The surface this binder covers on the protein GrpE, from Candidatus Peregrinibacteria, is a long, mostly helical patch, rich in hydrophobic side chains and bordered by charged and polar ones. The binder is a 63-residue minibinder that lays its first helix along the patch, with its second helix touching one side.

The target sequence, possibly one domain of the protein: MTVPTPPLDIALLRAEIEKLRAEVQTFKELAARAQADLQNARARMGKEAEEMRVFAAELLIRQLLPTIDSLRRACRHLPADLQSHEWVKGVLSTEQEFLRQLKSIGCESIDAMGKSVDPLQHEVLLTVPGEEGEVIEVIEDGYLFHGKVLRPAKVKVGQGV

The starting binder: MSRRRSSSIRRRLAAIIRALLKWVDYFLYFFERHGGGNSDSIEEIRREKAQLEEILEELEREA

Co-folded model of the target and the binder:
Amino acid sequence: MTVPTPPLDIALLRAEIEKLRAEVQTFKELAARAQADLQNARARMGKEAEEMRVFAAELLIRQLLPTIDSLRRACRHLPADLQSHEWVKGVLSTEQEFLRQLKSIGCESIDAMGKSVDPLQHEVLLTVPGEEGEVIEVIEDGYLFHGKVLRPAKVKVGQGV
Amino acid sequence: MSRRRSSSIRRRLAAIIRALLKWVDYFLYFFERHGGGNSDSIEEIRREKAQLEEILEELEREA
């Protein structure tokens, strides 16, 4: 009667399985941490890139303001008989196209004409005849950038009767 | 990756300057046709146009 050779193997195999299970768990934990770190780094890089884009746009807009002001002032002072001229329609159309492009990056002109004065968005230069507390004339346009006042509009306000 | 995002913002900013230059060109052409304007103001706008053209060229140049 032969006694079976004890499997080398059952005790050693169970030990090797537990060792391998521990190694797999360690690698799973390392992989999970590495993945989380990568996701966090990507999120931070995305936020920083957006902040840089916003800042670059603000710097450019501030460089453009003198030219924008010159053109808008000139358009406001066009003689009435020229305002229906074909070329003036083209000038005003290009102005609207430009304003649409500004809006696409978060910059909007402040719509002040005919509105109630808002000290956060309007700088009152003087009062004139007109409805009390209403913007009667816009002297220099103001701008919002990502919902914040980049520059207030300079306005004339009604003094009442 | 950073370079790619910077290229996207450069394209958007270039489009804005192109729109502003189009507005400037229409305005200057109008004044040439009708001959009425403050010559100092027109010359200032021409100088501003040249500055905008330099900025646009830089923005359209790929890094």

All structures and outcomes here are computer predictions, and none is a measurement. Mutations are always in the binder, and each design is compared with the working design, the best one so far, which at first is the starting binder.

What does Leu20→Ile do in the binder's first helix?

It is predicted to weaken binding greatly, and is not kept. Leu20 sits among the target's Leu64, Thr67, Ile68 and Phe98, whereas the mutant cannot be placed reliably on the target. Isoleucine is just as large and hydrophobic but branches next to the backbone, so shape may be what matters here.

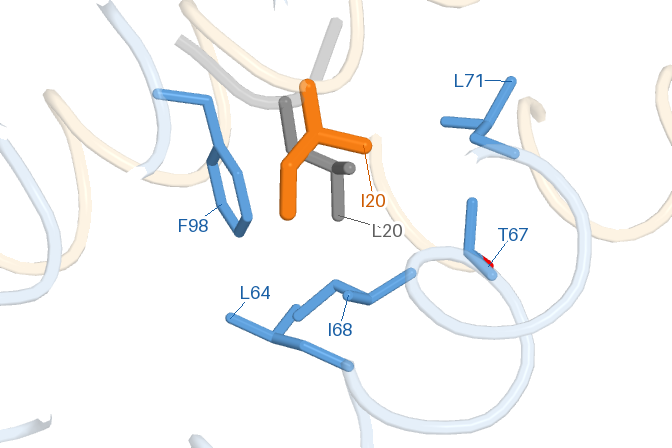
Leu20→Ile beside the target's Leu64, Thr67, Ile68, Leu71 and Phe98, with the old side chain gray, the new one orange and target residues blue. Only one of the repeated predictions is pictured each time, with dashes for its possible hydrogen bonds; the description keeps to bonds found in a majority of the models.

How does the binder fare with Tyr29→Ala + Ile45→Thr?

It ranks about level, and the working design stays. Alanine still touches the target's Trp87, as Tyr29 did. On the second helix, threonine only grazes the target's Leu71, against which Ile45 packed, and the binder's Phe30 loses the target's Leu82. Neither original side chain seems essential.

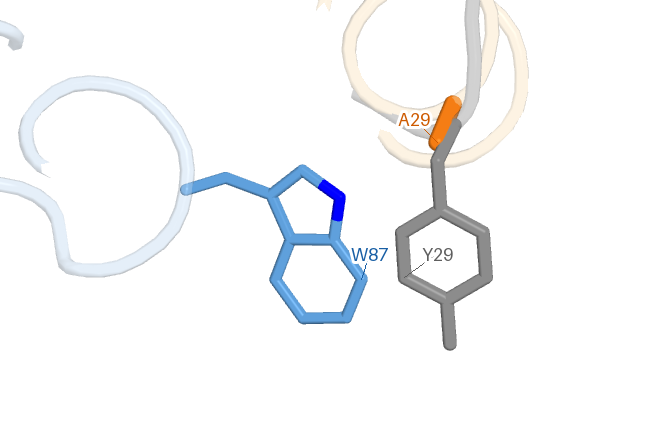
Tyr29→Ala with the target's Trp87.

What follows from Ile16→Tyr + Trp23→Asn?

The pair is predicted to destabilize the complex severely and is dropped. Ile16 lay against the target's Phe98, Gln101 and Ile105, while Trp23 spanned its Leu71, Arg72, Val91, Thr94, Glu95 and Phe98. No dependable pose emerges for the mutant. A small polar asparagine could hardly replace the tryptophan's broad ring, and tyrosine may crowd its site, but the two effects cannot be separated.

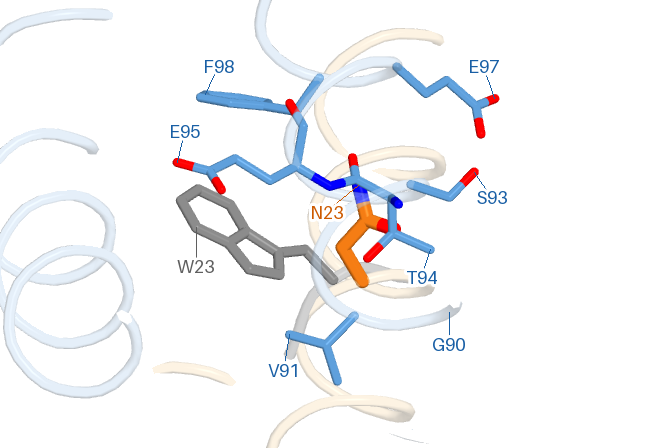
Trp23→Asn, laid onto the earlier design's pose, near the target's Val91, Thr94, Glu95 and Phe98.

What about Glu48→Ala on the second helix?

The predicted effect is negative, so glutamate stays. Glu48 rests against the target's Thr67, and with alanine the binder's placement becomes uncertain. A methyl group may be too short for this polar edge of the site, and it cannot form hydrogen bonds.

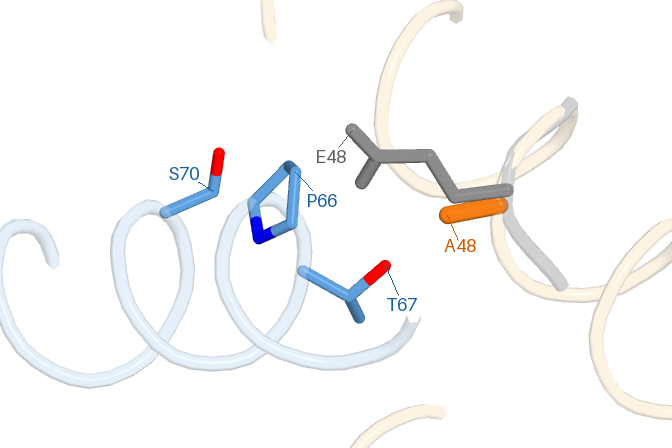
Glu48→Ala with the target's Pro66, Thr67 and Ser70.

Does Ile45→Met make a difference?

Predicted binding is essentially unchanged, and the mutation is not adopted. The flexible methionine merely brushes the target's Leu71, where isoleucine packed. Elsewhere, the binder's Tyr26 gains a backbone hydrogen bond with the target's Trp87, and its Phe27 reaches Trp87 and Val91, while its Tyr29, Phe30 and His34 lose some packing. As with threonine, looser contact at position 45 appears tolerable.

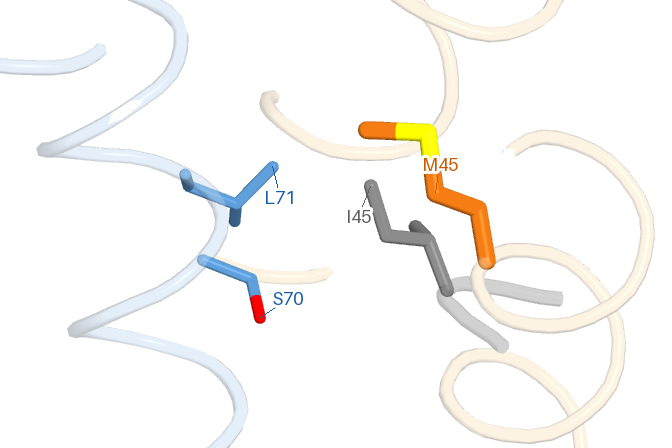
Ile45→Met with the target's Ser70 and Leu71.

Where does Trp23→His + Arg33→Met rank?

It ranks lower and is set aside. Arg33 had no steady contact with the target, whereas Trp23 lay across the middle of the site, and the mutant has no trustworthy pose. Histidine's smaller, more polar ring is the likelier cause, since it would cover less of the target's Leu71, Val91 and Phe98, though it is not tested alone.

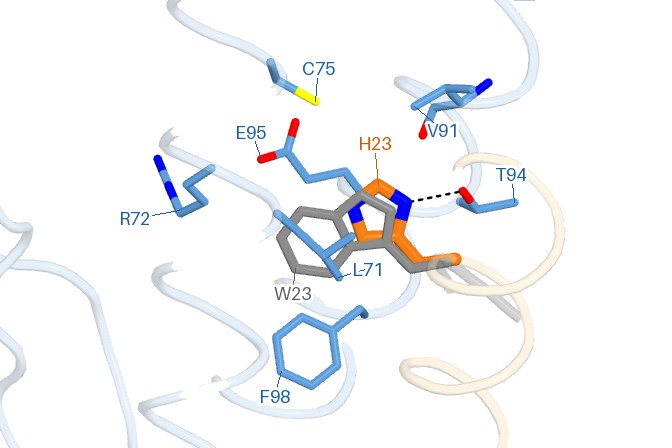
Trp23→His among the target's Leu71, Arg72, Val91, Thr94, Glu95 and Phe98.

What happens with Leu20→Val + Glu48→Gln?

Together they are predicted to weaken binding, and neither is kept. Both original residues touched the target's Thr67, with Leu20 also reaching Leu64, Ile68 and Phe98; the new contacts are unknown because the pose is uncertain. Valine shortens a hydrophobic side chain and glutamine removes a charge, and either could contribute.

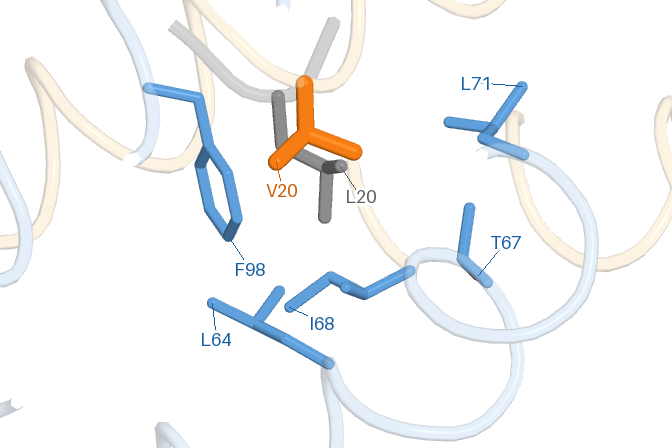
Leu20→Val with the target's Leu64, Thr67, Ile68, Leu71 and Phe98.

And Leu20→Val by itself?

This design ranks far lower, so leucine remains. Again no reliable pose replaces leucine's fit against the target's Leu64, Thr67, Ile68 and Phe98. Valine, like isoleucine, branches beside the backbone, which may fit this pocket poorly and generally suits helices less well. The contacts cannot explain why the loss is milder alongside Glu48→Gln.

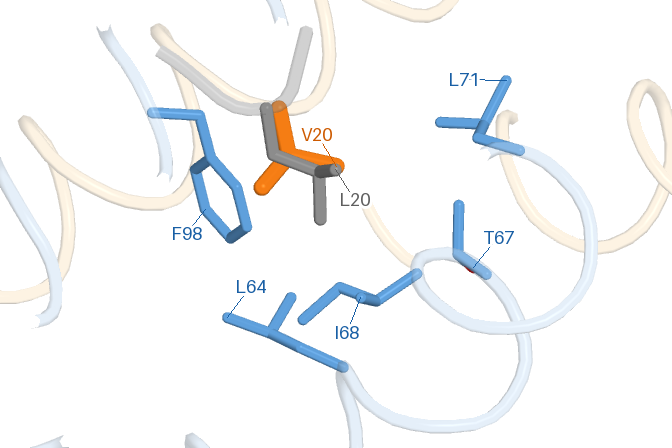
Leu20→Val on its own, near the target's Leu64, Thr67, Ile68 and Phe98.

What comes of Leu20→Met + Tyr26→Phe?

The complex is predicted to be destabilized, and the working design stands. Methionine keeps leucine's partners, and phenylalanine keeps tyrosine's contacts with the target's Gly90, Val91 and Thr94 while adding Trp87. The binder's Phe27 gains the target's Val91, but its Phe30 loses Val88 and its His34 no longer packs against His85. These modest shifts do not clearly explain the result or single out either mutation.

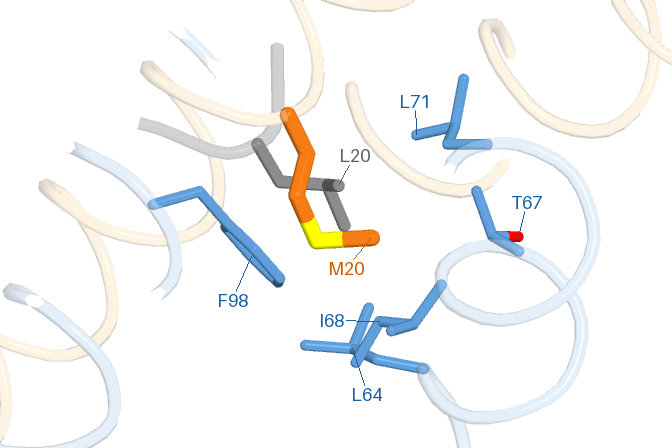
Leu20→Met with the target's Leu64, Thr67, Ile68, Leu71 and Phe98.

What is the effect of Arg12→Gln, early in the first helix?

It is predicted to strengthen binding greatly, and this becomes the working design. Glutamine packs against the target's Ile105 just as arginine did, and the binder's Ile16 even loses the target's Phe98, so added contact is not the explanation. One possibility is charge: this end of the binder is rich in arginine and lies near the target's Arg53, so a neutral residue may ease repulsion.

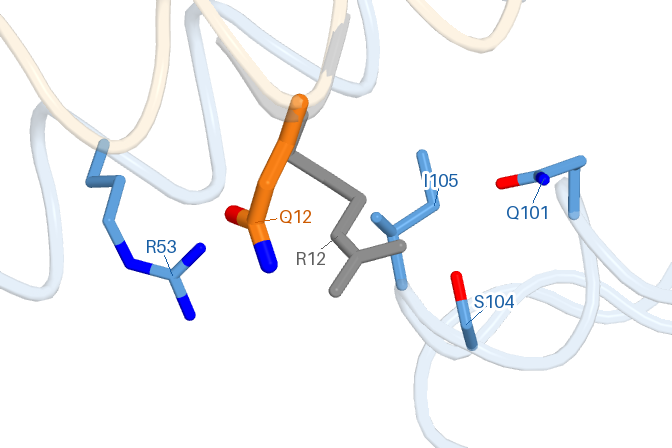
Arg12→Gln with the target's Arg53, Gln101, Ser104 and Ile105.

With Gln12 in place, what does Ala15→Arg do?

The predicted effect is neutral, and alanine is retained. Ala15 only skims the target's Gln101, and arginine makes no lasting contact. The long side chain probably points into solvent, which suggests that any cost of positive charge depends on exactly where it sits.

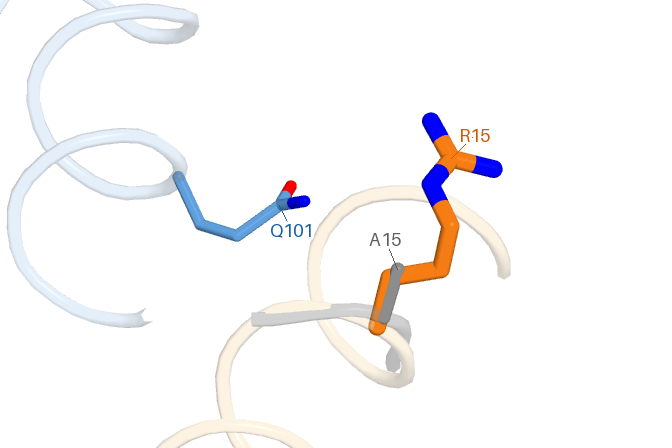
Ala15→Arg with the target's Gln101.

How does Glu48→Asn compare?

It ranks about the same and is not carried forward. In the working design, Glu48 packs against the target's Thr67 and hydrogen-bonds to Ser70. Asparagine keeps the packing and bonds to Thr67 instead. Given the earlier loss with alanine, a polar contact may matter more here than negative charge, although alanine was tried before Gln12 was introduced.

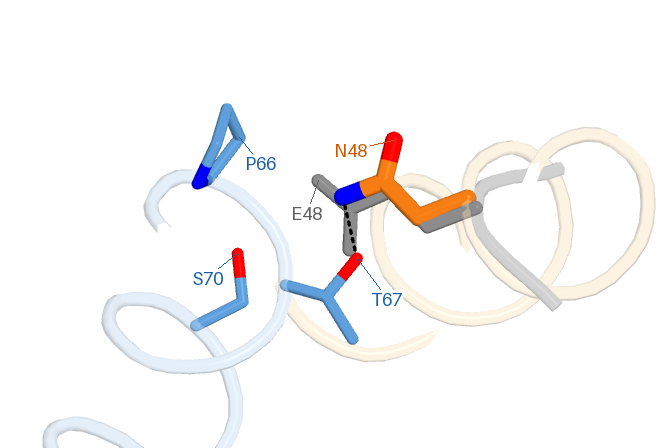
Glu48→Asn with the target's Pro66, Thr67 and Ser70.

What do Ala19→Phe + Val24→Ile bring?

Their predicted effect is strongly negative, and both are discarded. Phenylalanine extends alanine's contact with the target's Phe98 to Glu97 and Gln101, while isoleucine adds Thr67 to valine's contact with Leu71. The binder's Ile16 and Ile17 also gain packing, but its Lys22 loses the target's Thr94 and its Ile45 loses Ser70. The extra bulk at one or both positions may disturb how the helix sits, despite the added contacts.

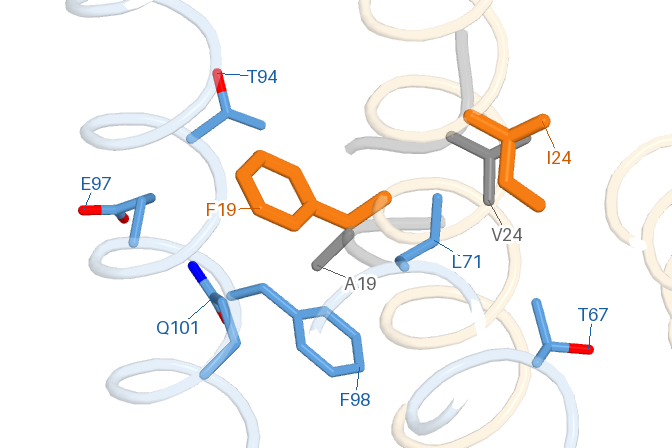
Ala19→Phe + Val24→Ile with the target's Thr67, Leu71, Thr94, Glu97, Phe98 and Gln101.

What does the larger ring of Phe27→Trp do?

It is predicted to weaken binding, so phenylalanine stays. Tryptophan retains the packing against the target's Leu71, Ala74 and Cys75 and adds Val91. The contacts alone do not account for the loss; perhaps the wider ring or its polar nitrogen suits this hydrophobic spot less well.

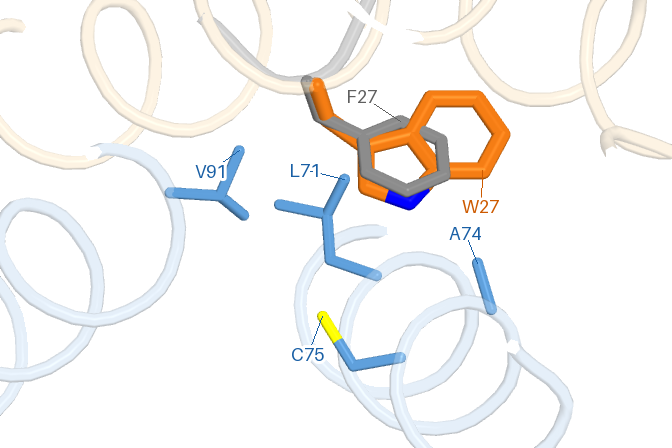
Phe27→Trp with the target's Leu71, Ala74, Cys75 and Val91.

How does Ile17→Val + Phe31→Met turn out?

The pair is predicted to stabilize the complex, and both mutations join Gln12 in the working design. Valine keeps isoleucine's contact with the target's Leu60. Methionine lightly touches the target's Leu78, where Phe31 had no steady partner, and the binder's Ile55 now packs against the target's Gln63. The helices may settle more favorably, but neither mutation can be credited alone.

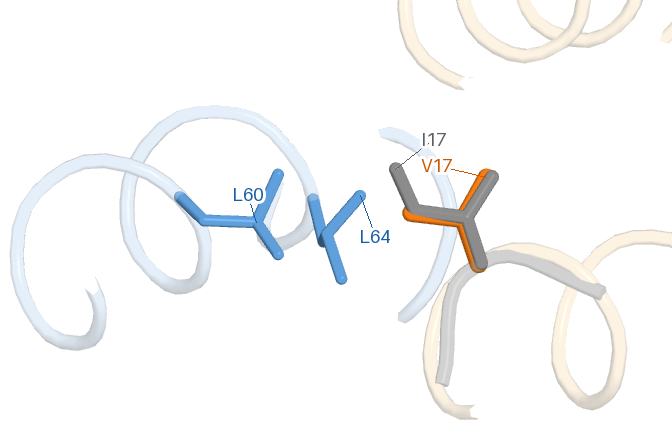
Ile17→Val with the target's Leu60 and Leu64.

What is the result of Gln12→Ala + Leu20→His?

The design ranks far lower and is not kept. Alanine gives up glutamine's contact with the target's Ile105. Histidine still meets the target's Leu64, Thr67, Ile68 and Phe98, and the binder's Trp23 gains Ile68. Burying a polar ring in a largely hydrophobic pocket is a plausible cost, in keeping with the sensitivity of position 20, though alanine may contribute too.

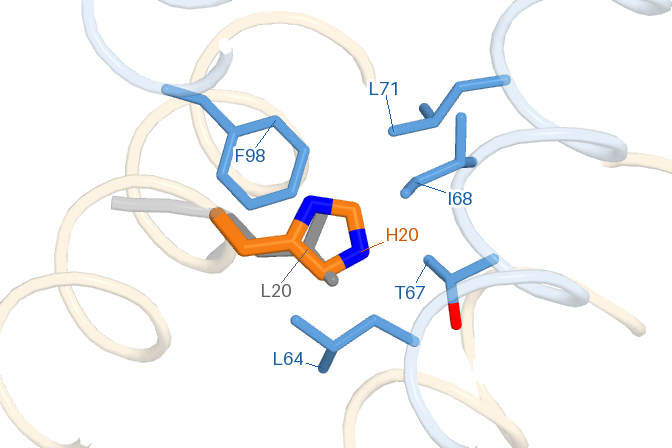
Leu20→His with the target's Leu64, Thr67, Ile68, Leu71 and Phe98.

What changes with Phe30→Leu + Glu44→Arg?

Predicted binding holds about steady, and the working design is unchanged. Leucine keeps Phe30's contacts with the target's Trp87 and Val88, loses Leu82 and His85, and adds Val91. Glu44 only grazed the target's Ser70, while arginine brings a like charge close to its Arg73. Both positions seem accommodating, unless opposing effects cancel.

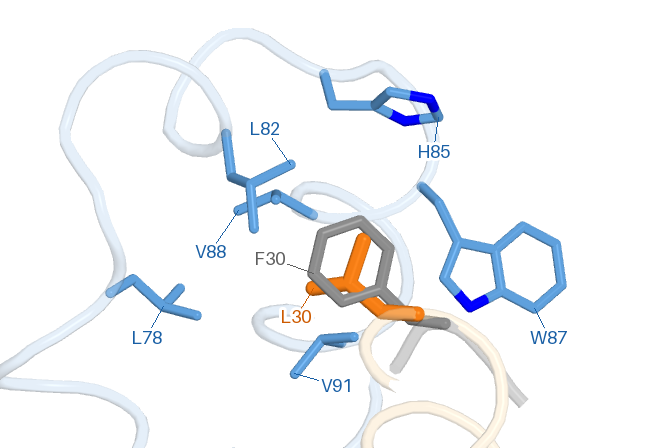
Phe30→Leu among the target's Leu78, Leu82, His85, Trp87, Val88 and Val91.

What about Gln12→Ser?

It ranks about equal, and glutamine is retained. Serine makes no steady contact with the target, so glutamine's packing against the target's Ile105 appears dispensable. This suggests that the earlier gain came from removing arginine, and that histidine was probably the main liability in Gln12→Ala + Leu20→His.

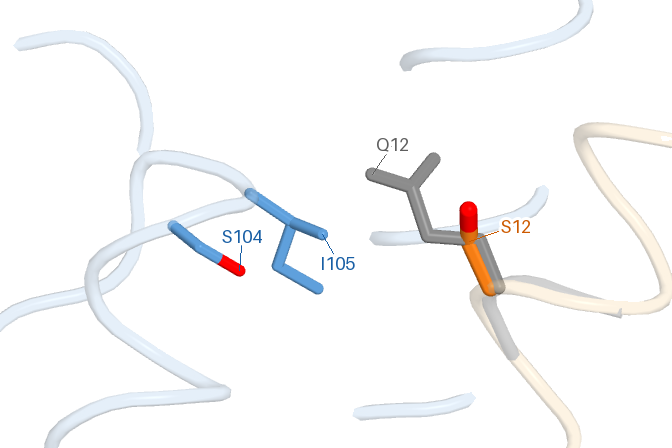
Gln12→Ser with the target's Ser104 and Ile105.

Which design is best overall?

It is the one carrying Arg12→Gln + Ile17→Val + Phe31→Met, which is predicted to bind far more strongly than the starting binder and has a confidently modelled interface.

Its sequence: MSRRRSSSIRRQLAAIVRALLKWVDYFLYFMERHGGGNSDSIEEIRREKAQLEEILEELEREA

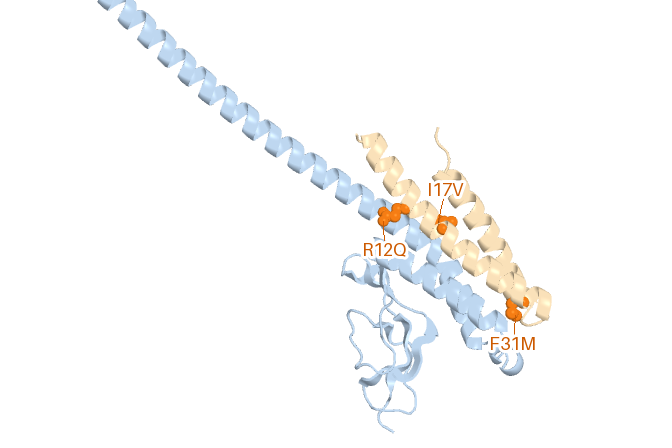
The whole final complex, with the target pale blue, the binder pale orange and the side chains that differ from the start as orange spheres.

So what does this target want from a binder?

The predictions favor a helix with a closely fitted hydrophobic face. Its clearest requirement is leucine at binder position 20, against the target's Leu64, Thr67, Ile68 and Phe98. Tryptophan at 23, spanning the target's Leu71 to Phe98, also looks important, though it was only replaced alongside other mutations. Phenylalanine is preferred to tryptophan at 27, and small residues are the safer choice at 19 and 24. Around this core, the binder's Leu13 and Val17 cover the target's Leu60, while its Tyr26 and Phe30 meet the region around the target's Trp87.

At the edges, the predictions favor a neutral polar residue such as glutamine or serine at binder position 12, a hydrogen-bonding side chain at 48 facing the target's Thr67 and Ser70, and Val17 together with Met31. Binder positions 15, 29, 30, 44 and 45 tolerate the changes tried. The predictions argue against arginine at 12, isoleucine or valine at 20, alanine at 48, and probably smaller polar residues in place of Leu20 or Trp23. They also discourage adding bulk to the core merely to touch more of the target.